The starting design is a 126-residue nanobody aimed at ribosomal protein S18-alanine N-acetyltransferase from an unclassified Shewanella.

Target: MTRQLTGLSLSDISAMASIAQQLDYPLSETSLQGCFGALYRVSGIRVVDELVGFCICQQIIDEVTLLDICVAPAYQGQGIGCQLLQDSQQAAKQANAVVIMLEVKASNLGAQRLYQKFGFEQTGKRPNYYQTPQGREDAILMDWRID

Starting nanobody: EVQLVESGGGLVQPGGSLRLSCAASGRTFADYAMAWFRQAPGQEREFVAGITRRRGSTLYADSVRGRFTNSRDNSKNTLYLQMNSLRAEDTAVYYCAAFEPFPRGPFDDPSQYAYWGQGTLVTVSS

Structure prediction before any mutation:
Amino acid sequence: MTRQLTGLSLSDISAMASIAQQLDYPLSETSLQGCFGALYRVSGIRVVDELVGFCICQQIIDEVTLLDICVAPAYQGQGIGCQLLQDSQQAAKQANAVVIMLEVKASNLGAQRLYQKFGFEQTGKRPNYYQTPQGREDAILMDWRID
Amino acid sequence: EVQLVESGGGLVQPGGSLRLSCAASGRTFADYAMAWFRQAPGQEREFVAGITRRRGSTLYADSVRGRFTNSRDNSKNTLYLQMNSLRAEDTAVYYCAAFEPFPRGPFDDPSQYAYWGQGTLVTVSS
Repeated sequence: MTRQLTGLSLSDISAMASIAQQLDYPLSETSLQGCFGALYRVSGIRVVDELVGFCICQQIIDEVTLLDICVAPAYQGQGIGCQLLQDSQQAAKQANAVVIMLEVKASNLGAQRLYQKFGFEQTGKRPNYYQTPQGREDAILMDWRID
Repeated sequence: EVQLVESGGGLVQPGGSLRLSCAASGRTFADYAMAWFRQAPGQEREFVAGITRRRGSTLYADSVRGRFTNSRDNSKNTLYLQMNSLRAEDTAVYYCAAFEPFPRGPFDDPSQYAYWGQGTLVTVSS
């Protein structure tokens, strides 16, 4: 099936929230409504007409924060997250950004390896930042510096 | 929680200069984009200048561009506003504020800022 990478709009909020709910990711429709202002870039990948993944970035002047990258469980392991991340890196370069910053759970070694593969480097840690069912967990801070 | 305290306000003549400081304590100052706002009597809070977390890149309101310089020193947990060529219309209470990373809205909107100082009065007398 051909994948289409597109910019998303307010009409995609219900589909985005559905993907987050499938992942038990805490991202409500109310939170998503705030992500379509001038500071934000929201992109997604569709298979046929179905939204299967999305990425939300916030850019303040020349600094980007990758806020969310979510892929529907049925489509994980197919390179959709990689494609969304690569698109975000290209969009940041074209928007004259100098860095993309993100936070990831310390236990999420898969995501950390993915970010490292795409040139992100650890810059710090927030102890006991995330609440999980097993207790508190550190956040790993990672930056991609744009030449 | 971060706590913010402004200082450096006072009385100054038109054309003069003043430097405001905002000392931060509590959580890591470096993780917040920061801004200065001001409020004249009977008016809403007005965005003055913003500054990014890492590189310290700045955004200015048109009314202050070229006259004010916003900067930060993350090693001292301090935000600065250098105000030059001051005018009577710059008279206001000046506030520093920390941009909340989870509310997702405009950088110049006061409602997007989680933490505020109590303000410092700047008076430019004619």

All structures and binding effects here come from computation, and none has been measured. Numbering runs sequentially along each chain, with no antibody scheme.

The nanobody's CDR2 loop lies along target I60 to E63, with the backbone of binder R53, R54 and R55 hydrogen-bonding to target E63. From CDR3, F99 and F107 rest on target I60, and R104 forms a salt bridge with target D68. In CDR1, D31 pairs with target R126. Each round builds on the baseline, the best design so far.

## Round 1: positions 54 and 59

What do R54P and L59Q do in CDR2?

Prediction: The pair binds worse, with no reliable pose. R54 lay against target E63 and M101, and L59 against target I61. Proline lacks a backbone NH to donate and glutamine is more polar than leucine, so either could be responsible.

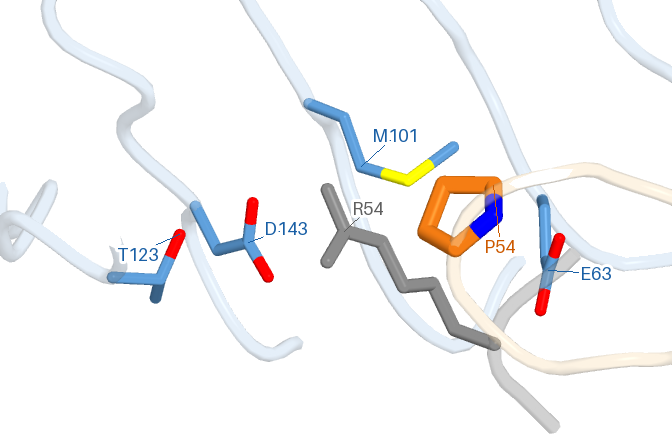
R54P near target E63 and M101, with the old side chain gray, the new one orange and target residues blue. In every panel, a dashed line is a polar contact in that particular model; the text goes by what most predictions agree on, which may be fewer bonds.

## Round 2: three CDR2 positions

How about R53T, R54K and T58L?

Prediction: This is a poorer binder, and its placement is uncertain. Both arginines touched target M101, R53 also hydrogen-bonded to target T65, and T58 only grazed target I61. Lysine keeps the charge at 54, but that does not preserve this combination.

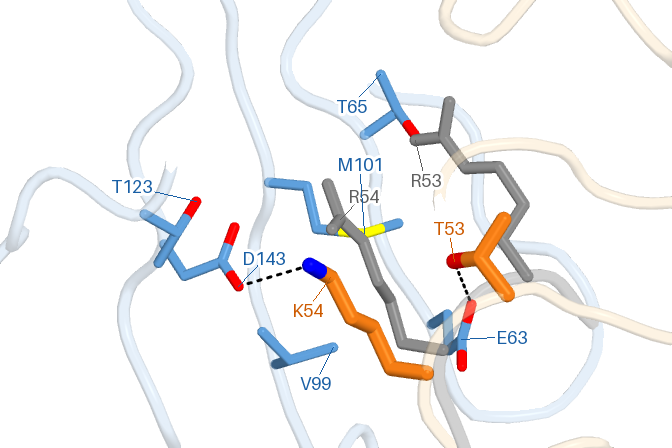
R54K and R53T near target E63, T65 and M101.

## Round 3: position 52

Can CDR2 take T52I?

Prediction: It binds worse and has no dependable pose. T52 nestled against target I60 and I61 while hydrogen-bonding to target E63. Isoleucine is also branched, but larger and without a hydroxyl, so the spot probably needs something small and polar.

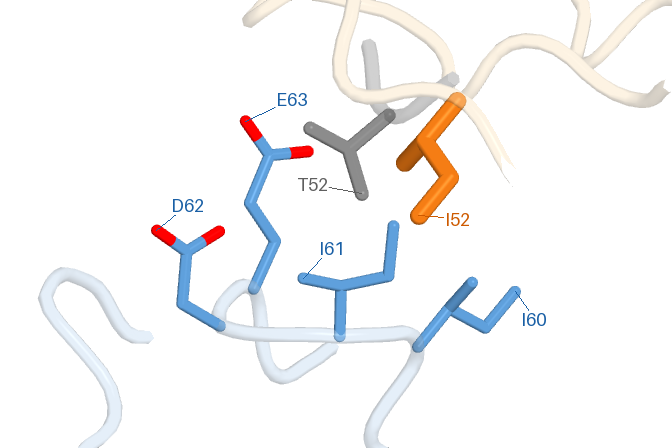
T52I beside target I60, I61 and E63.

## Round 4: position 30

Does A30S in CDR1 matter?

Prediction: The serine version binds better and becomes the baseline. Neither residue holds a steady target contact. Binder R55 moves away from the like-charged target R145, while D31 loosens against target R126, but the contacts give no clear explanation.

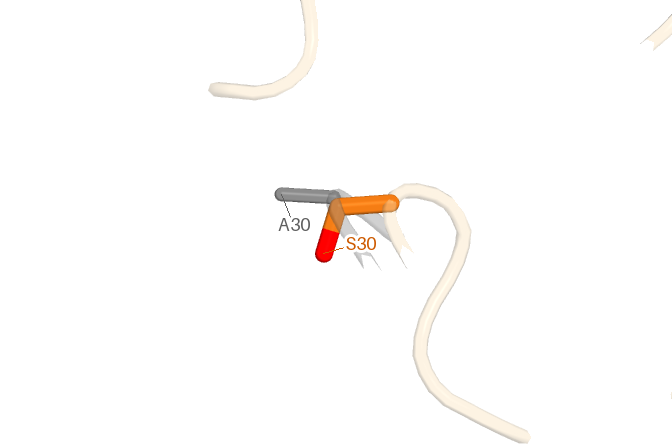
A30S, with no target residue near enough to draw.

## Round 5: positions 53, 103 and 112

What happens with R53I in CDR2, plus P103S and Q112L in CDR3?

Prediction: Binding is about the same, so the baseline stays. I53 keeps the backbone bond to target E63 and the packing on target M101, but drops the bond to target T65. S103 gains a backbone bond to target Q58, and position 112 stays clear of the interface. Gains and losses may cancel.

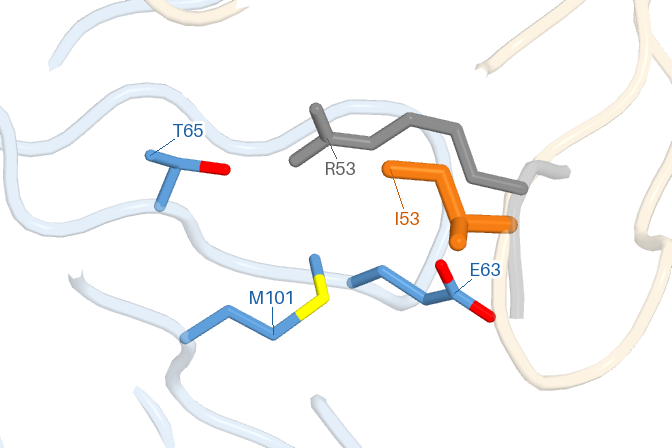
R53I near target E63, T65 and M101.

## Round 6: positions 53, 100 and 108

What if R53I comes with E100D and D108E in CDR3?

Prediction: This combination binds better, and all three changes carry forward. Isoleucine again sits on target M101, a natural hydrophobic partner, and binder R54 now also reaches target V99. Neither acidic position has a steady contact before or after, and no single change can take the credit.

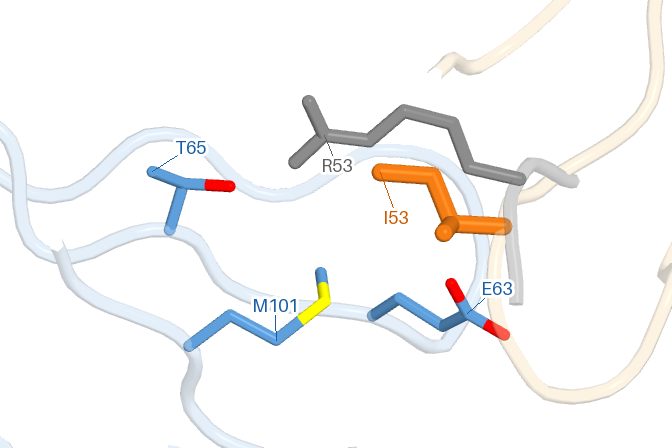
R53I with target E63, T65 and M101.

## Round 7: positions 31 and 107

How do D31I in CDR1 and F107Y in CDR3 fare?

Prediction: They bind far worse, leaving no trustworthy pose. D31 only brushed target R126 and L141, while F107 packed against target I60. An added hydroxyl may suit that greasy surface poorly, though losing the aspartate could also matter.

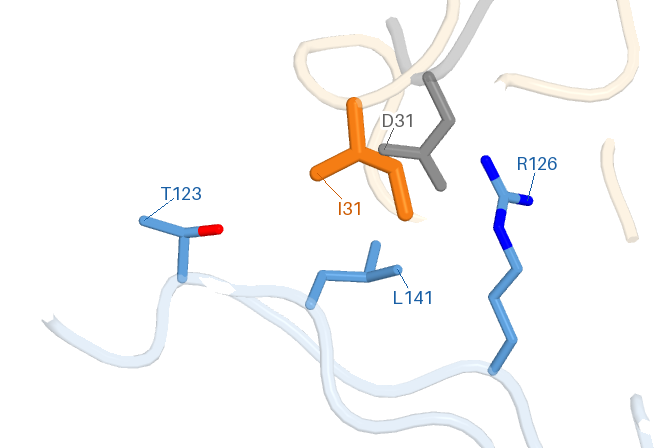
D31I near target R126 and L141.

## Round 8: positions 31 and 105

And D31T with G105S in CDR3?

Prediction: The result is a far poorer binder that cannot be placed reliably. The backbone of G105 hydrogen-bonded to target Y40. Serine could alter that turn, but threonine also removes a negative charge near target R126.

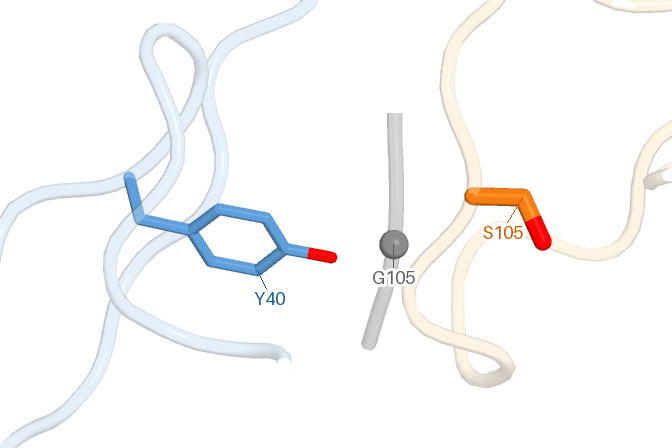
G105S beside target Y40.

## Round 9: positions 55 and 106

What follows from R55G in CDR2 and P106R in CDR3?

Prediction: The design binds worse, and its pose shifts. Glycine gives up R55's packing on target V98 and its backbone bond to target E63, which binder G56 picks up. R106 loses proline's light touch on target L39. Both changes may make their loops floppier.

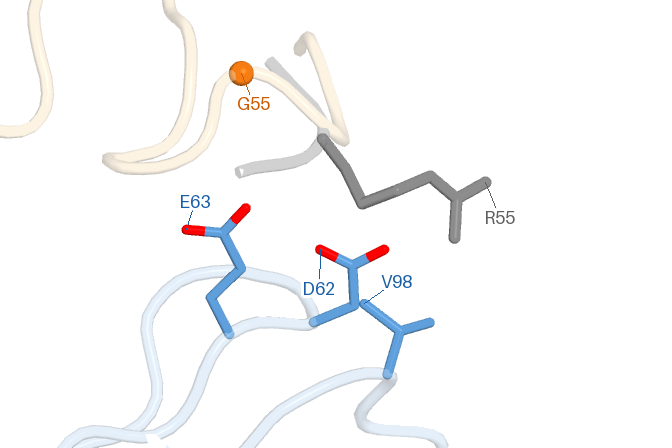
R55G near target D62, E63 and V98.

## Round 10: positions 31 and 99

Is there room for D31P and, in CDR3, F99Y?

Prediction: Binding is far worse, with no settled pose. F99 lay against target Q58 and I60, where a hydroxyl may not fit. Proline removes the charge at 31 and constrains CDR1, so the cause is ambiguous.

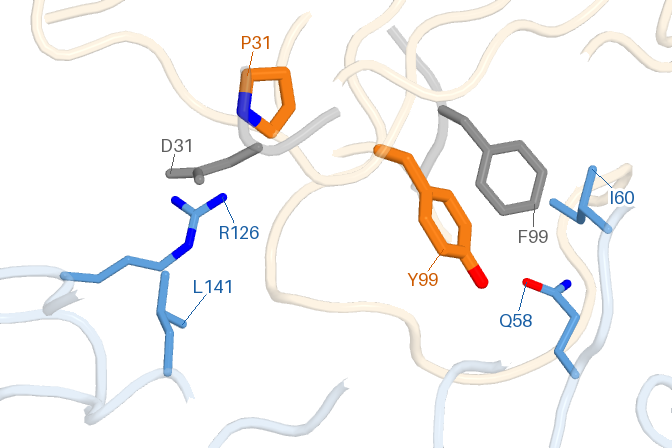
F99Y and D31P near target Q58, I60, R126 and L141.

## Round 11: positions 31, 54 and 55

What about D31N, R54N and R55G?

Prediction: The trio binds far worse and yields no convincing pose. In this baseline, R54 spans target E63, V99 and M101 and forms a salt bridge with target D143. Asparagine has neither the reach nor the charge for that, though the other changes may contribute.

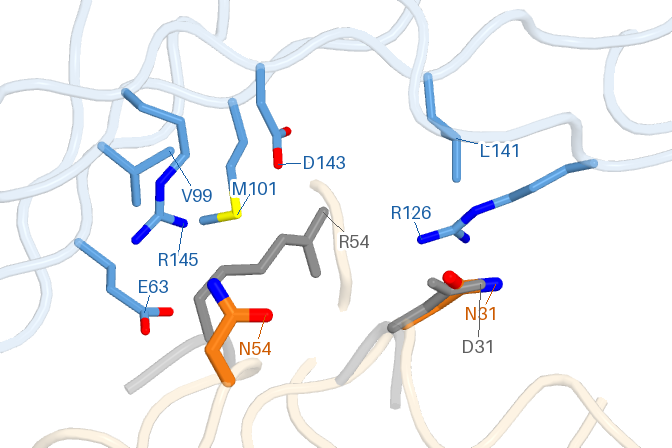
R54N and D31N near target E63, M101, R126 and D143.

## Round 12: positions 53 and 104

How does I53L work alongside R104P in CDR3?

Prediction: This is a far poorer binder. Leucine keeps isoleucine's contacts. Proline finds target Q58, I60 and T65, but abandons arginine's packing on target S31, G34 and C35 and its salt bridge with target D68. That loss is the likelier cause.

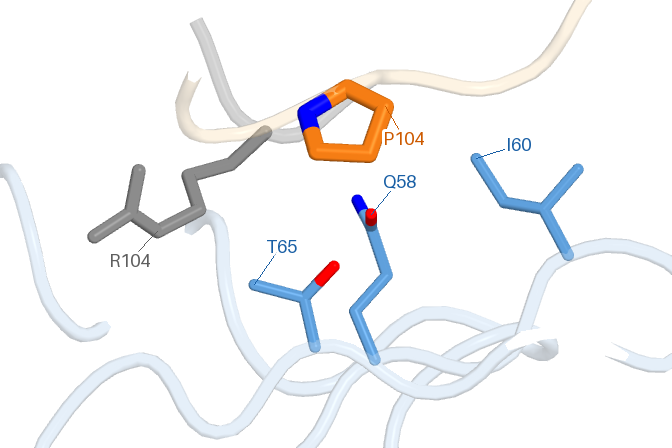
R104P near target Q58, I60 and T65, with the old binder overlaid on the new pose.

## Round 13: position 99

What does F99E do alone?

Prediction: It binds far worse, and the pose becomes unreliable. A charged carboxylate replaces the ring that covered target Q58 and I60, suggesting that this patch needs a nonpolar partner.

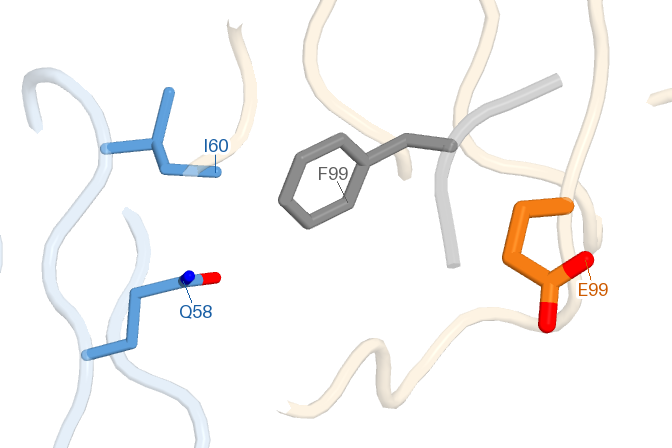
F99E beside target Q58 and I60.

## Round 14: positions 56, 105 and 106

Can the loops accommodate G56R, G105L and P106L?

Prediction: Together they bind far worse, without a credible pose. G56 skimmed target E63, G105 bonded to target Y40, and P106 grazed target L39. Replacing glycines and a proline with bulkier residues may distort the turns.

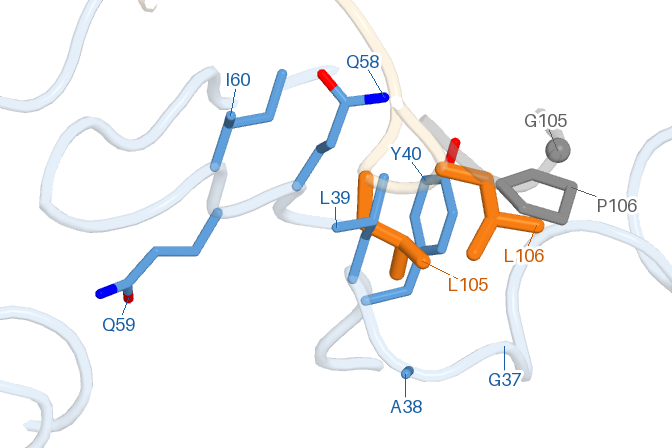
G105L and P106L near target L39, Y40 and Q58, with the variant overlaid on the earlier pose.

## Round 15: positions 33 and 103

What comes of A33I in CDR1 with P103S?

Prediction: The pair binds better and forms the new baseline. Isoleucine packs on target I60, which alanine scarcely reached, as binder F99 eases off it. S103 lightly touches target Y40, Q58 and L67. Binder D100 gains a salt bridge with target R126, and binder F102 settles on target T65 and M101. Better hydrophobic filling and a rearranged CDR3 could both help.

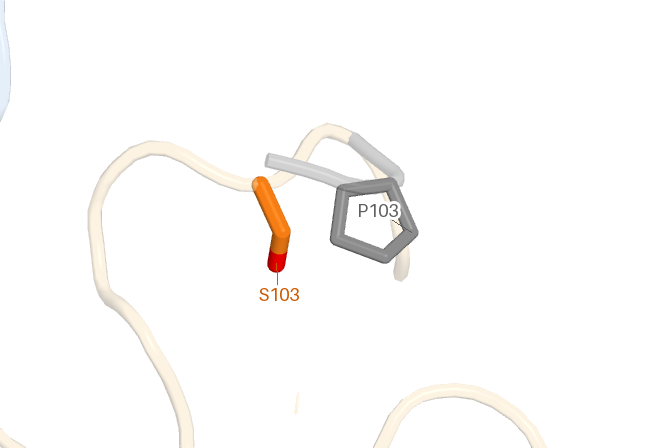
P103S, with the old binder overlaid on the new pose and no target residue near enough to draw.

## Round 16: three CDR3 positions

How do F102Y, S103Y and G105Q compare?

Prediction: This version binds worse. Y102 keeps most of phenylalanine's contacts but trades target L67 for R126. Y103 makes only glancing contact, and the backbone bond from position 105 moves from target Q58 to Y40. The extra bulk may fit less well, though the contacts single out no cause.

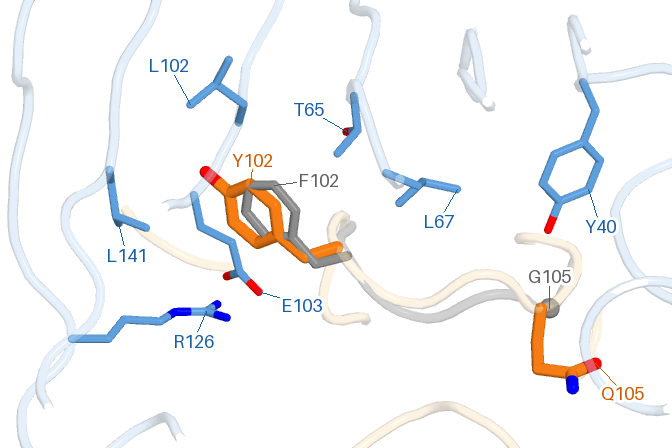
F102Y and G105Q near target Y40, T65, L67 and R126.

## Round 17: positions 59 and 112

What is the effect of L59F with Q112L?

Prediction: The design binds better, and both changes stay. Phenylalanine covers target I60 and I61, where leucine reached only I61. Binder S103 takes over the backbone bond to target Q58, and binder R104 adds packing on target L67. L112 has no steady contact, so the broader ring is a plausible, though untested, explanation.

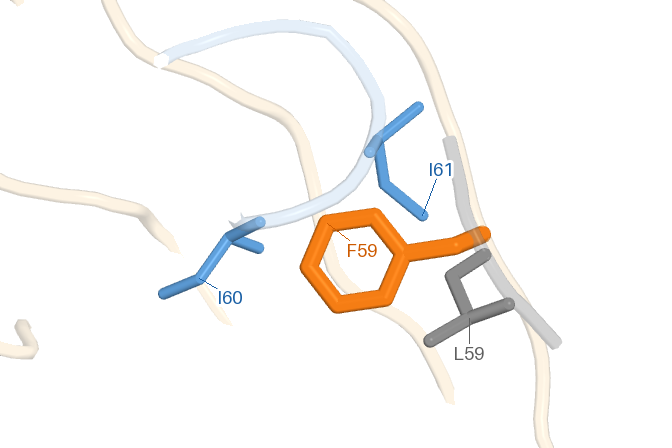
L59F against target I60 and I61.

## What this target wants

The round 17 design is the best overall. It carries A30S, A33I, R53I, L59F, E100D, P103S, D108E and Q112L, and is predicted to bind far better than the start, with a confidently modelled interface.

Final nanobody: EVQLVESGGGLVQPGGSLRLSCAASGRTFSDYIMAWFRQAPGQEREFVAGITIRRGSTFYADSVRGRFTNSRDNSKNTLYLQMNSLRAEDTAVYYCAAFDPFSRGPFEDPSLYAYWGQGTLVTVSS

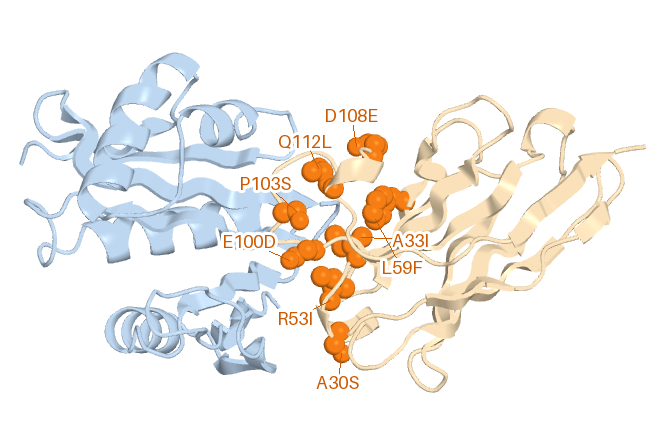
The final complex, with the target pale blue, the binder pale orange and side chains that differ from the start as orange spheres.

The predictions favor hydrophobic cover over target I60 and I61, supplied by binder I33, F59, F99 and F107. They also favor a CDR2 that surrounds target E63, with a small polar T52 and backbone hydrogen bonds from positions 53 to 55. Binder I53 and F102 give target M101 nonpolar company.

Charge suits positions with a partner in reach: binder R54 with target D143, R104 with target D68, and D100 with target R126. Binder G105 holds a backbone bond to target Y40.

The clearest changes to avoid are an acid at binder 99 and isoleucine at 52, each unfavorable alone. Every variant replacing binder D31, R54, R55, R104, G105 or P106 is also predicted to bind worse, but always alongside other changes, so keeping those residues is a cautious choice.